Biochemist: A tyrosine on a strand of the target lies against our nanobody's CDR3. What are the molecules?

The target, an endonuclease/exonuclease/phosphatase domain-containing protein from Dipteronia sinensis: MLVMTWNVRGLGNREKRRLVRSLVSKYRPVVFFIQETKLSSTDNGVLRSLGGSLLSTRVWVDDVRSVGGLVTLWDEELFLAKAYISNQRCIILMGELLKFKKDVVFCNVYTANMESERQELWEFLEISRNSFTMPWILGGDFNRVLDSSERKGGGGNVTSMKNFGSFISKMEVINIPLRGISFT

The starting nanobody: QVQLVESGGGLVQAGGSLRLSCAASGRTSSIRATGWFRQAPGKEREFVAAILLSDGYTYYADSVKGRFTISRDNAKNTVYLQMNSLKPEDTAVYYCAAANEELLSLRAEDYKYWGQGTQVTVSS

Computed backbone of the complex, before any changes:
């Protein structure tokens, strides 16, 4: 099972959108998480075209103030989407992996800069976990949490990693090493 | 254009039951999913239950699972919410909502058509 993730940093550029479609065609992922689209519902023609004929583009989160936007693409021949919930920082998509006849959640995450906003995101995901009790596969852009381990003054990084570790433990999420391609 | 009309709300004692109805009219063939949301005074509107009209797939909020049942009658273009074992915490205005997508959203923003709401009051 192949899951892809890419923080695209804007999809207003036609060539980047073409690259998204090219990657879909080349790798044919089950699910593709895209962050920082900088698109909204007024761009629905663009959003609908991202997966070409191979992946569905039926679930997105509008950009706010040109710093956000999320979309989750999936192959409807491999994954039967059933339900979803979202906010500005994540898309939670529940459905059935048809090959395995198993319900799973694909969760596309775009973490915030501020620790308080990250904590709000963890709490939202924890509460949403109560609504979707099947296994979860988390992906997306966690660079702001994980990258801080490489920065000076790792004290803030320790707090962030502790909060993230606590979230993962409470969620009882299966951390499956995914075969995937991450673009930044 | 789709119109949704809720009915069946009212006053009931704790432990009692009510059945809400959501009748759709207009271009009802475009509707793929119907959901119920509720809003208590001073609170945000919250998801209760939803149903896909094609195959009857249902999903429930944890707070109502096992007590509420959503169902459909496609011949009458009507969706029902049977509410059993009602609690004072269930007191709210209940809204019917419909969407064109074959996918249940728990987020109110994803529903295109809304009814007027019907009051449910559960006394202790």
């Amino acid at each position: 099972m192949l899951v892809m993730t890419w923080n695209v940093r804007g999809l207003g550029n036609r060539e980047k959108r073409r690259l998204v479609r090219s990657l879909v065609s080349k790798y044919r992922p089950v699910v593709f998480f895209i962050q920082e689209t900088k698109l909204s519902s007024t761009d629905n023609g663009v959003l609908r075209s991202l997966g070409g004929s191979l992946l569905s583009t039926r679930v997105w989160v509008d950009d706010v103030r040109s710093v956000g936007g999320l979309v989750t693409l999936w192959d409807e021949e491999l994954f039967l989407a059933k339900a979803y919930i979202s906010n500005q920082r994540c898309i939670i998509l529940m459905g059935e992996l048809l090959k395995f006849k198993k319900d799973v959640v694909f969760c596309n995450v775009y973490t915030a800069n501020m620790e308080s906003e990250r904590q709000e995101l963890w709490e939202f995901l924890e509460i949403s976990r109560n609504s979707f009790t099947m296994p979860w596969i988390l992906g997306g852009d966690f660079n702001r949490v994980l990258d801080s381990s490489e920065r000076k003054g790792g004290g803030g990084n320790v707090t962030s990693m502790k909060n993230f570790g606590s979230f993962i433990s409470k969620m009882e999420v299966i951390n499956i090493p995914l075969r995937g391609i991450s673009f930044t | 254009q789709v119109q949704l009309v809720e009915s069946g709300g009212g006053l009931v004692q704790a432990g009692g039951s009510l059945r809400l109805s959501c009748a759709a009219s207009g271009r009802t063939s475009s509707i793929r999913a119907t959901g119920w949301f509720r809003q208590a005074p001073g609170k945000e509107r919250e998801f209760v239950a939803a149903i896909l009209l094609s195959d009857g797939y249902t999903y429930y909020a944890d707070s109502v699972k096992g007590r509420f049942t959503i169902s459909r009658d496609n011949a009458k273009n009507t969706v029902y919410l049977q509410m059993n074992s009602l609690k004072p915490e269930d007191t709210a205005v209940y809204y019917c909502a419909a969407a064109n997508e074959e996918l249940l959203s728990l987020r109110a923003e994803d529903y295109k058509y809304w009814g007027q709401g019907t009051q449910v009051t559960v006394s202790s």

Structural biologist: That is the target's Tyr84, numbering each chain sequentially, without an antibody scheme. All structures and effects here come from computation, not experiment.

Biochemist: Judge L104P, in CDR3: does predicted binding drop?

Structural biologist: Yes, sharply. The binder's Leu104 touches target Ala83 and makes backbone hydrogen bonds with Lys82 and Tyr84. Proline lacks an amide hydrogen and probably disrupts that pairing. The variant has no reliable pose.

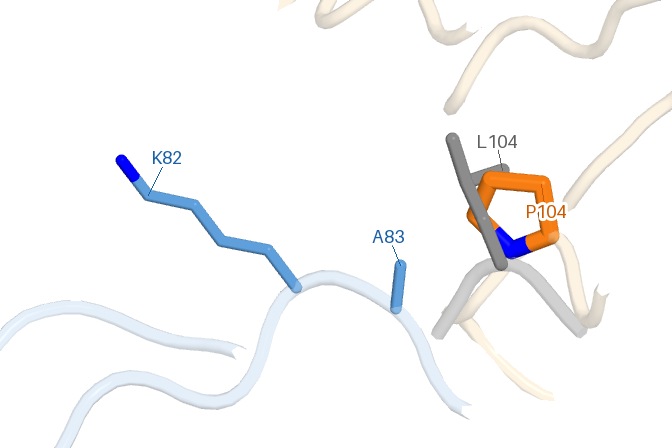
L104P overlaid on the earlier pose near target Lys82 and Ala83, with the old side chain gray, the new orange and the target blue. Here and below, any dashes link polar atoms that lie close in one sampled model; a bond that most other predictions lack is treated as absent in the text.

Biochemist: Does L104I+R107N, both in CDR3, retain less predicted affinity than the baseline?

Structural biologist: No, it holds much more and becomes the baseline. Ile104 preserves the backbone pairing and Ala83 contact. Asn107 hydrogen-bonds to target Ser86 as arginine does, but also bonds to its backbone and touches Ile85. The shorter side chain may fit better, though neither mutation is tested alone.

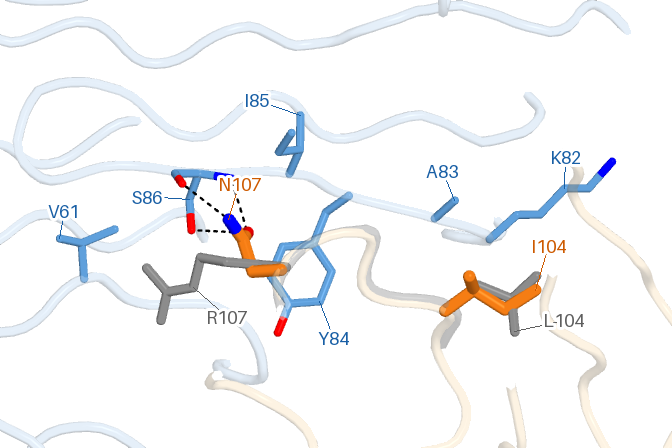
L104I+R107N beside the target stretch from Lys82 to Ser86.

Biochemist: In what direction, if any, would L103D move predicted binding?

Structural biologist: Steeply downward. Leu103, in CDR3, rests against target Ala81 through Tyr84, plus Leu93. Aspartate puts a charge on that largely nonpolar surface, which may explain why no convincing pose emerges.

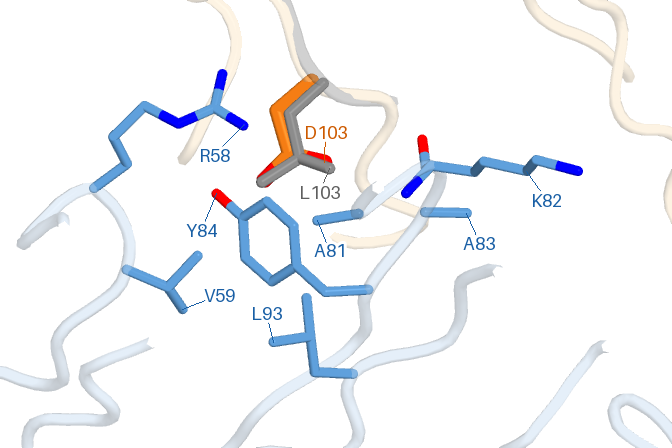
L103D overlaid on the earlier pose, with target Ala81 through Tyr84 and Leu93.

Biochemist: Categorise Y59W, in CDR2: is it expected to enhance affinity, reduce it or be neutral?

Structural biologist: Affinity-enhancing in the prediction, so it joins the baseline. Tyr59 contacts target Met94 and Phe132 and hydrogen-bonds to Ser131's backbone. Tryptophan gives up that bond but additionally reaches Ala83 and Met134. Broader hydrophobic coverage apparently outweighs the loss.

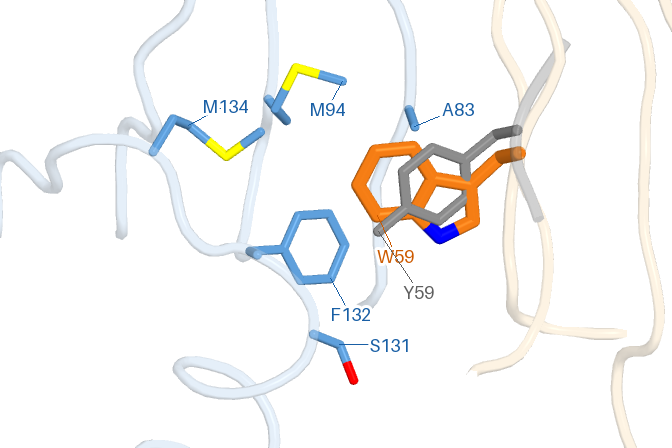
Y59W among target Ala83, Met94, Ser131, Phe132 and Met134.

Biochemist: Does modelled binding drop with L106E?

Structural biologist: Yes, heavily. Leu106, in CDR3, pairs its backbone with target Tyr84 and nestles against Ile85 and Phe132. Glutamate keeps only Ile85, and the binder's Trp59 slips off Met134. A carboxylate likely suits those greasy neighbours poorly.

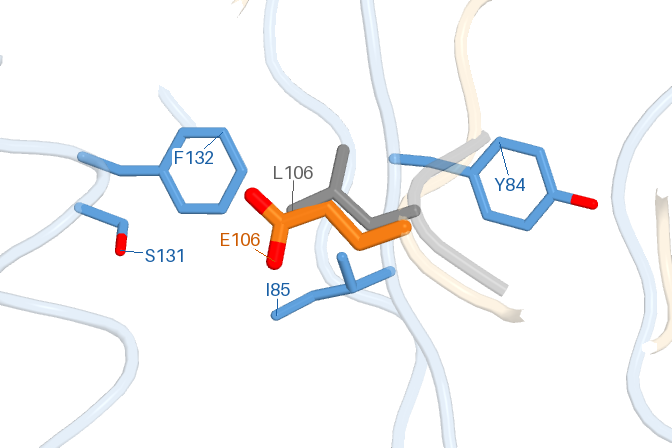
L106E with target Tyr84, Ile85, Ser131 and Phe132.

Biochemist: Does D110E retain less predicted affinity?

Structural biologist: No, about the same, so the baseline stands. Either acid at this CDR3 position touches target Tyr84 and hydrogen-bonds to it. The extra length seems easily accommodated.

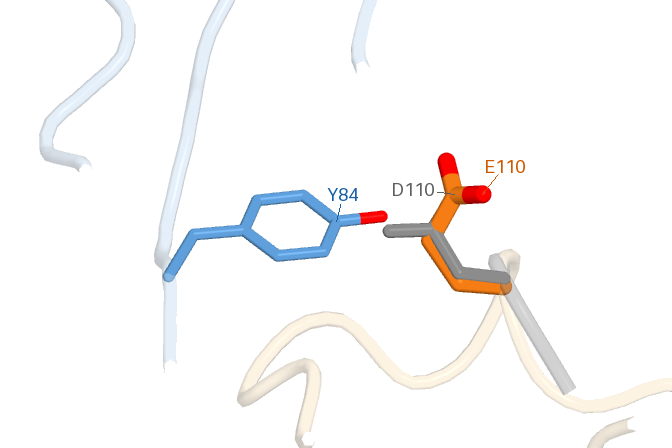
D110E beside target Tyr84.

Biochemist: Which way would L106T move computed binding?

Structural biologist: Far downward. Threonine only grazes target Tyr84, Ile85 and Ser86, losing leucine's backbone bond and Phe132 contact. The binder's Trp59 also leaves Ala83 and Met134. Threonine is uncharged, so insufficient hydrophobic reach may be the trouble.

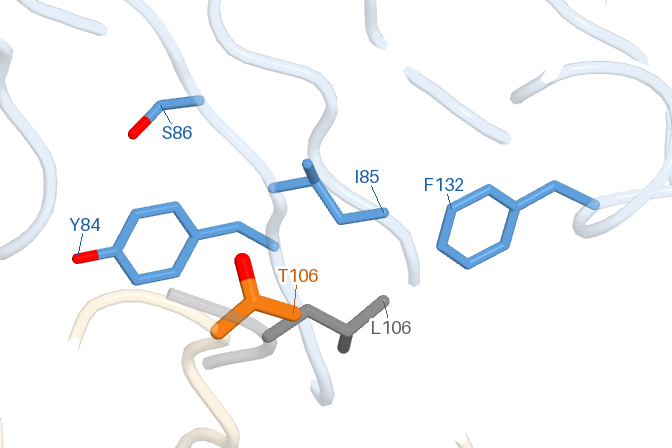
L106T with target Tyr84, Ile85, Ser86 and Phe132.

Biochemist: How would you categorise S105L+N107M, in CDR3?

Structural biologist: Strongly affinity-reducing, by prediction. In the baseline, Ser105 hydrogen-bonds to target Tyr84 and Asn107 to Ser86. Both replacements lack those polar groups, and the variant finds no dependable pose. I cannot apportion the blame.

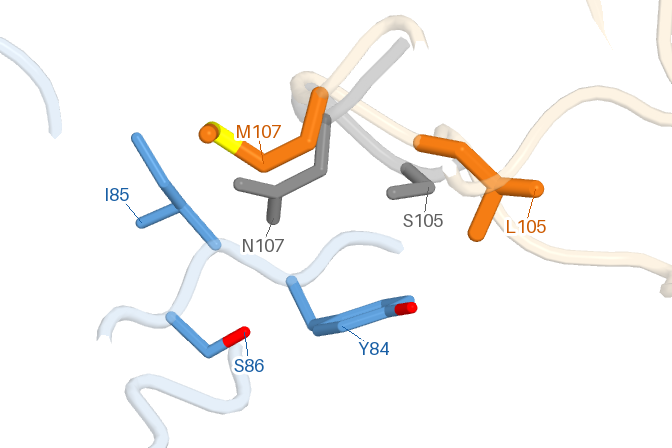
S105L+N107M near target Tyr84, Ile85 and Ser86.

Biochemist: Judge I104W: does predicted binding fall?

Structural biologist: Yes, a long way. The backbone pairing with target Lys82 and Tyr84 survives, but the Ala83 contact goes. Elsewhere, the binder's Asp55 gains a salt bridge to Lys82, while Trp59 loses Met134 and framework Asp62 loses its hydrogen bond to Ser131. The bulky ring probably shifts the whole fit.

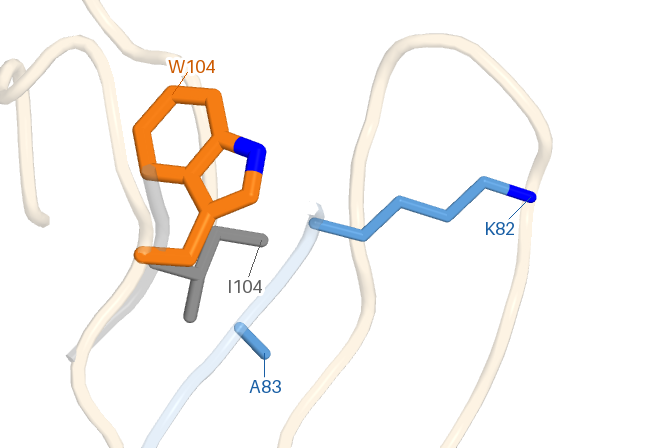
I104W beside target Lys82 and Ala83.

Biochemist: Is D110W expected to retain less affinity than the baseline?

Structural biologist: No, its predicted affinity is similar, and Asp110 stays. Tryptophan still leans on target Tyr84 without the hydrogen bond. That bond may be dispensable, or ring packing may compensate.

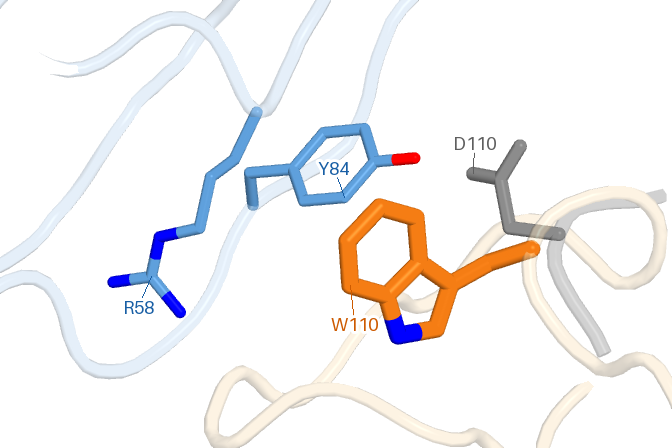
D110W with target Arg58 and Tyr84.

Biochemist: Where would W59E+N107V take modelled binding?

Structural biologist: Downward. Glu59 keeps target Ala83 but abandons Met94, Phe132 and Met134. Val107 touches Ile85 but loses the hydrogen bonding to Ser86. Either loss could matter, and this variant doesn't separate them.

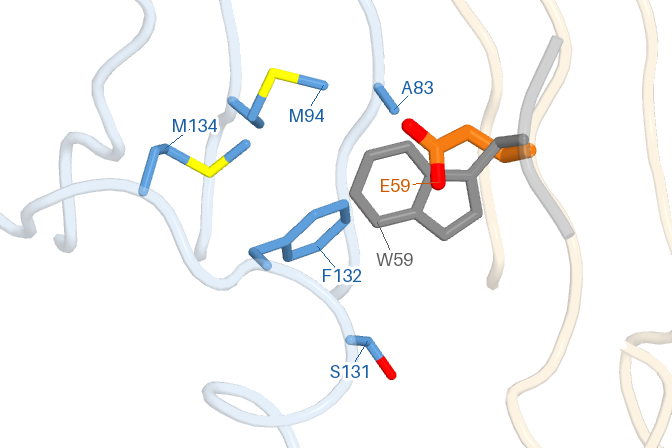
W59E with target Ala83, Met94, Ser131, Phe132 and Met134.

Biochemist: What predicted category does S105I fall into?

Structural biologist: Affinity-neutral, and it isn't kept. Isoleucine touches target Tyr84 without serine's hydrogen bond. The binder's Leu103 gains Arg58, while Trp59 loses Ala83 and Met134. The hydroxyl looks optional, and evidently those Trp59 losses don't always bring a penalty.

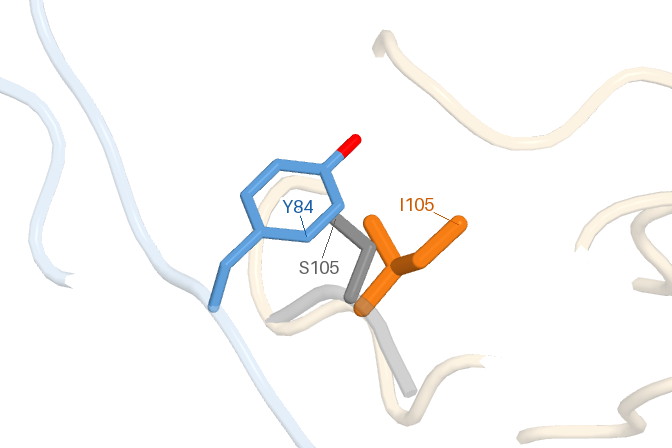
S105I beside target Tyr84.

Biochemist: Does computed binding drop with E101D?

Structural biologist: No, it holds roughly steady, and Glu101 stays. This CDR3 glutamate forms salt bridges with target Arg48 and Arg58. The shorter aspartate keeps only the Arg58 bridge, suggesting that Arg48 adds little.

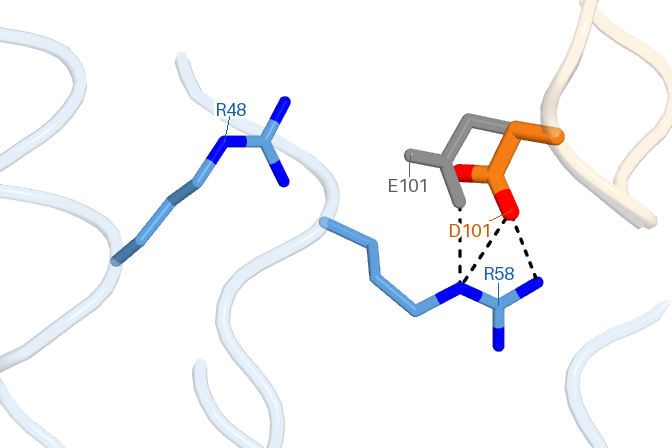
E101D with target Arg48 and Arg58.

Biochemist: Does L103S+S105R retain less predicted affinity?

Structural biologist: Yes, much less. Ser103 keeps target Ala81 and Lys82 but no longer reaches Ala83, Tyr84 or Leu93. Arg105 touches Tyr84 without hydrogen-bonding. The binder's Glu101 also loses Arg58, and Asp110 its bond to Tyr84. Losing leucine's packing would fit the L103D result, but the arginine may contribute.

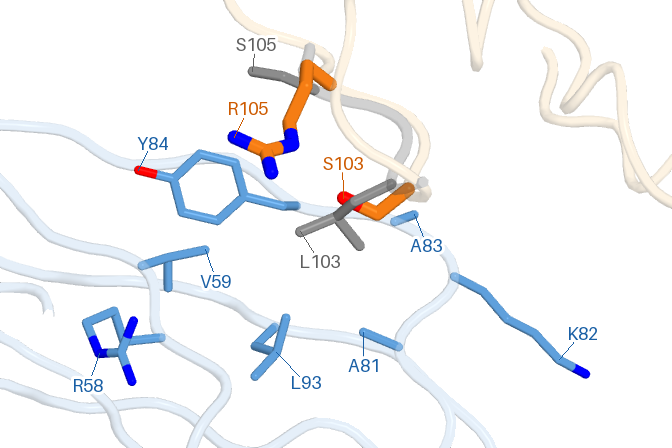
L103S+S105R with target Arg58, Ala81 through Tyr84, and Leu93.

Biochemist: In what direction would S105M+L106F move predicted binding?

Structural biologist: Downward. Met105 touches target Tyr84 without serine's hydrogen bond. Phe106 keeps Ile85 and Phe132 and adds packing against Ala83 and Tyr84, yet loses the backbone bond. The binder's Asp62 also leaves Ser131. Perhaps the ring displaces the loop, though methionine's share is unknown.

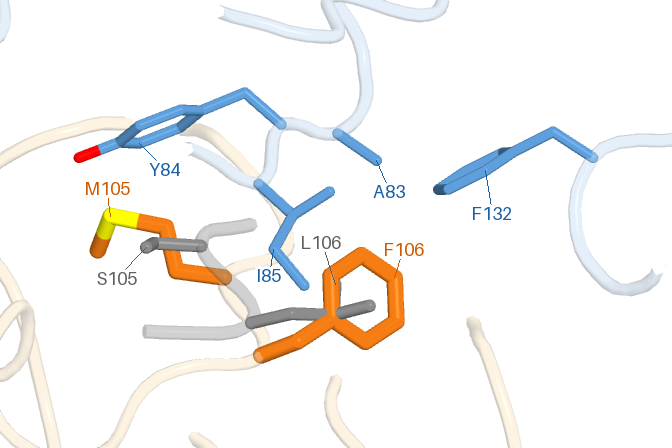
S105M+L106F with target Ala83, Tyr84, Ile85 and Phe132.

Biochemist: Which design comes out best overall?

Structural biologist: The one carrying Y59W+L104I+R107N. It has a confidently modelled interface and is predicted to bind far better than the starting nanobody.

Its sequence: QVQLVESGGGLVQAGGSLRLSCAASGRTSSIRATGWFRQAPGKEREFVAAILLSDGYTWYADSVKGRFTISRDNAKNTVYLQMNSLKPEDTAVYYCAAANEELISLNAEDYKYWGQGTQVTVSS

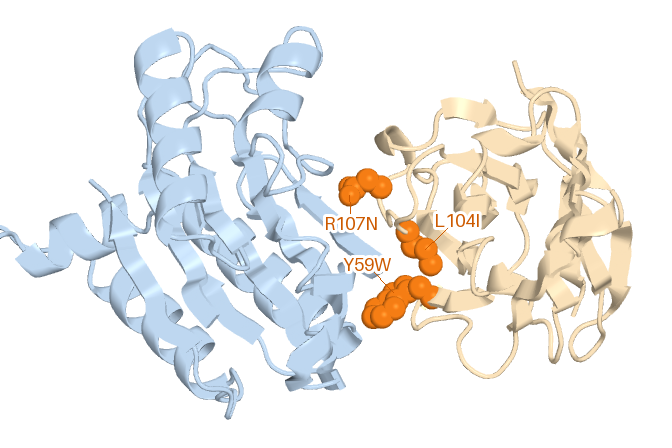
The final complex, with the target pale blue, the binder pale orange and the mutated side chains as orange spheres.

Biochemist: So what does this target want from a binder?

Structural biologist: The predictions favor a CDR3 whose backbone pairs with the target strand at Lys82 and Tyr84, through binder positions 104 and 106. Around that pairing they favor aliphatic side chains: leucine at 103 against Ala83 and Leu93, isoleucine or leucine at 104, and leucine at 106 against Ile85 and Phe132.

They also favor tryptophan at binder position 59, covering the target's Met94, Phe132 and Met134. Asparagine at 107 plausibly suits Ser86, although it is never tested alone. Position 101 accepts either acid facing Arg58, and 105 and 110 tolerate the single substitutions tried.

They argue against proline or tryptophan at 104, acidic or small polar residues at 103 and 106, and changes that break the backbone pairing, even when they add hydrophobic contact.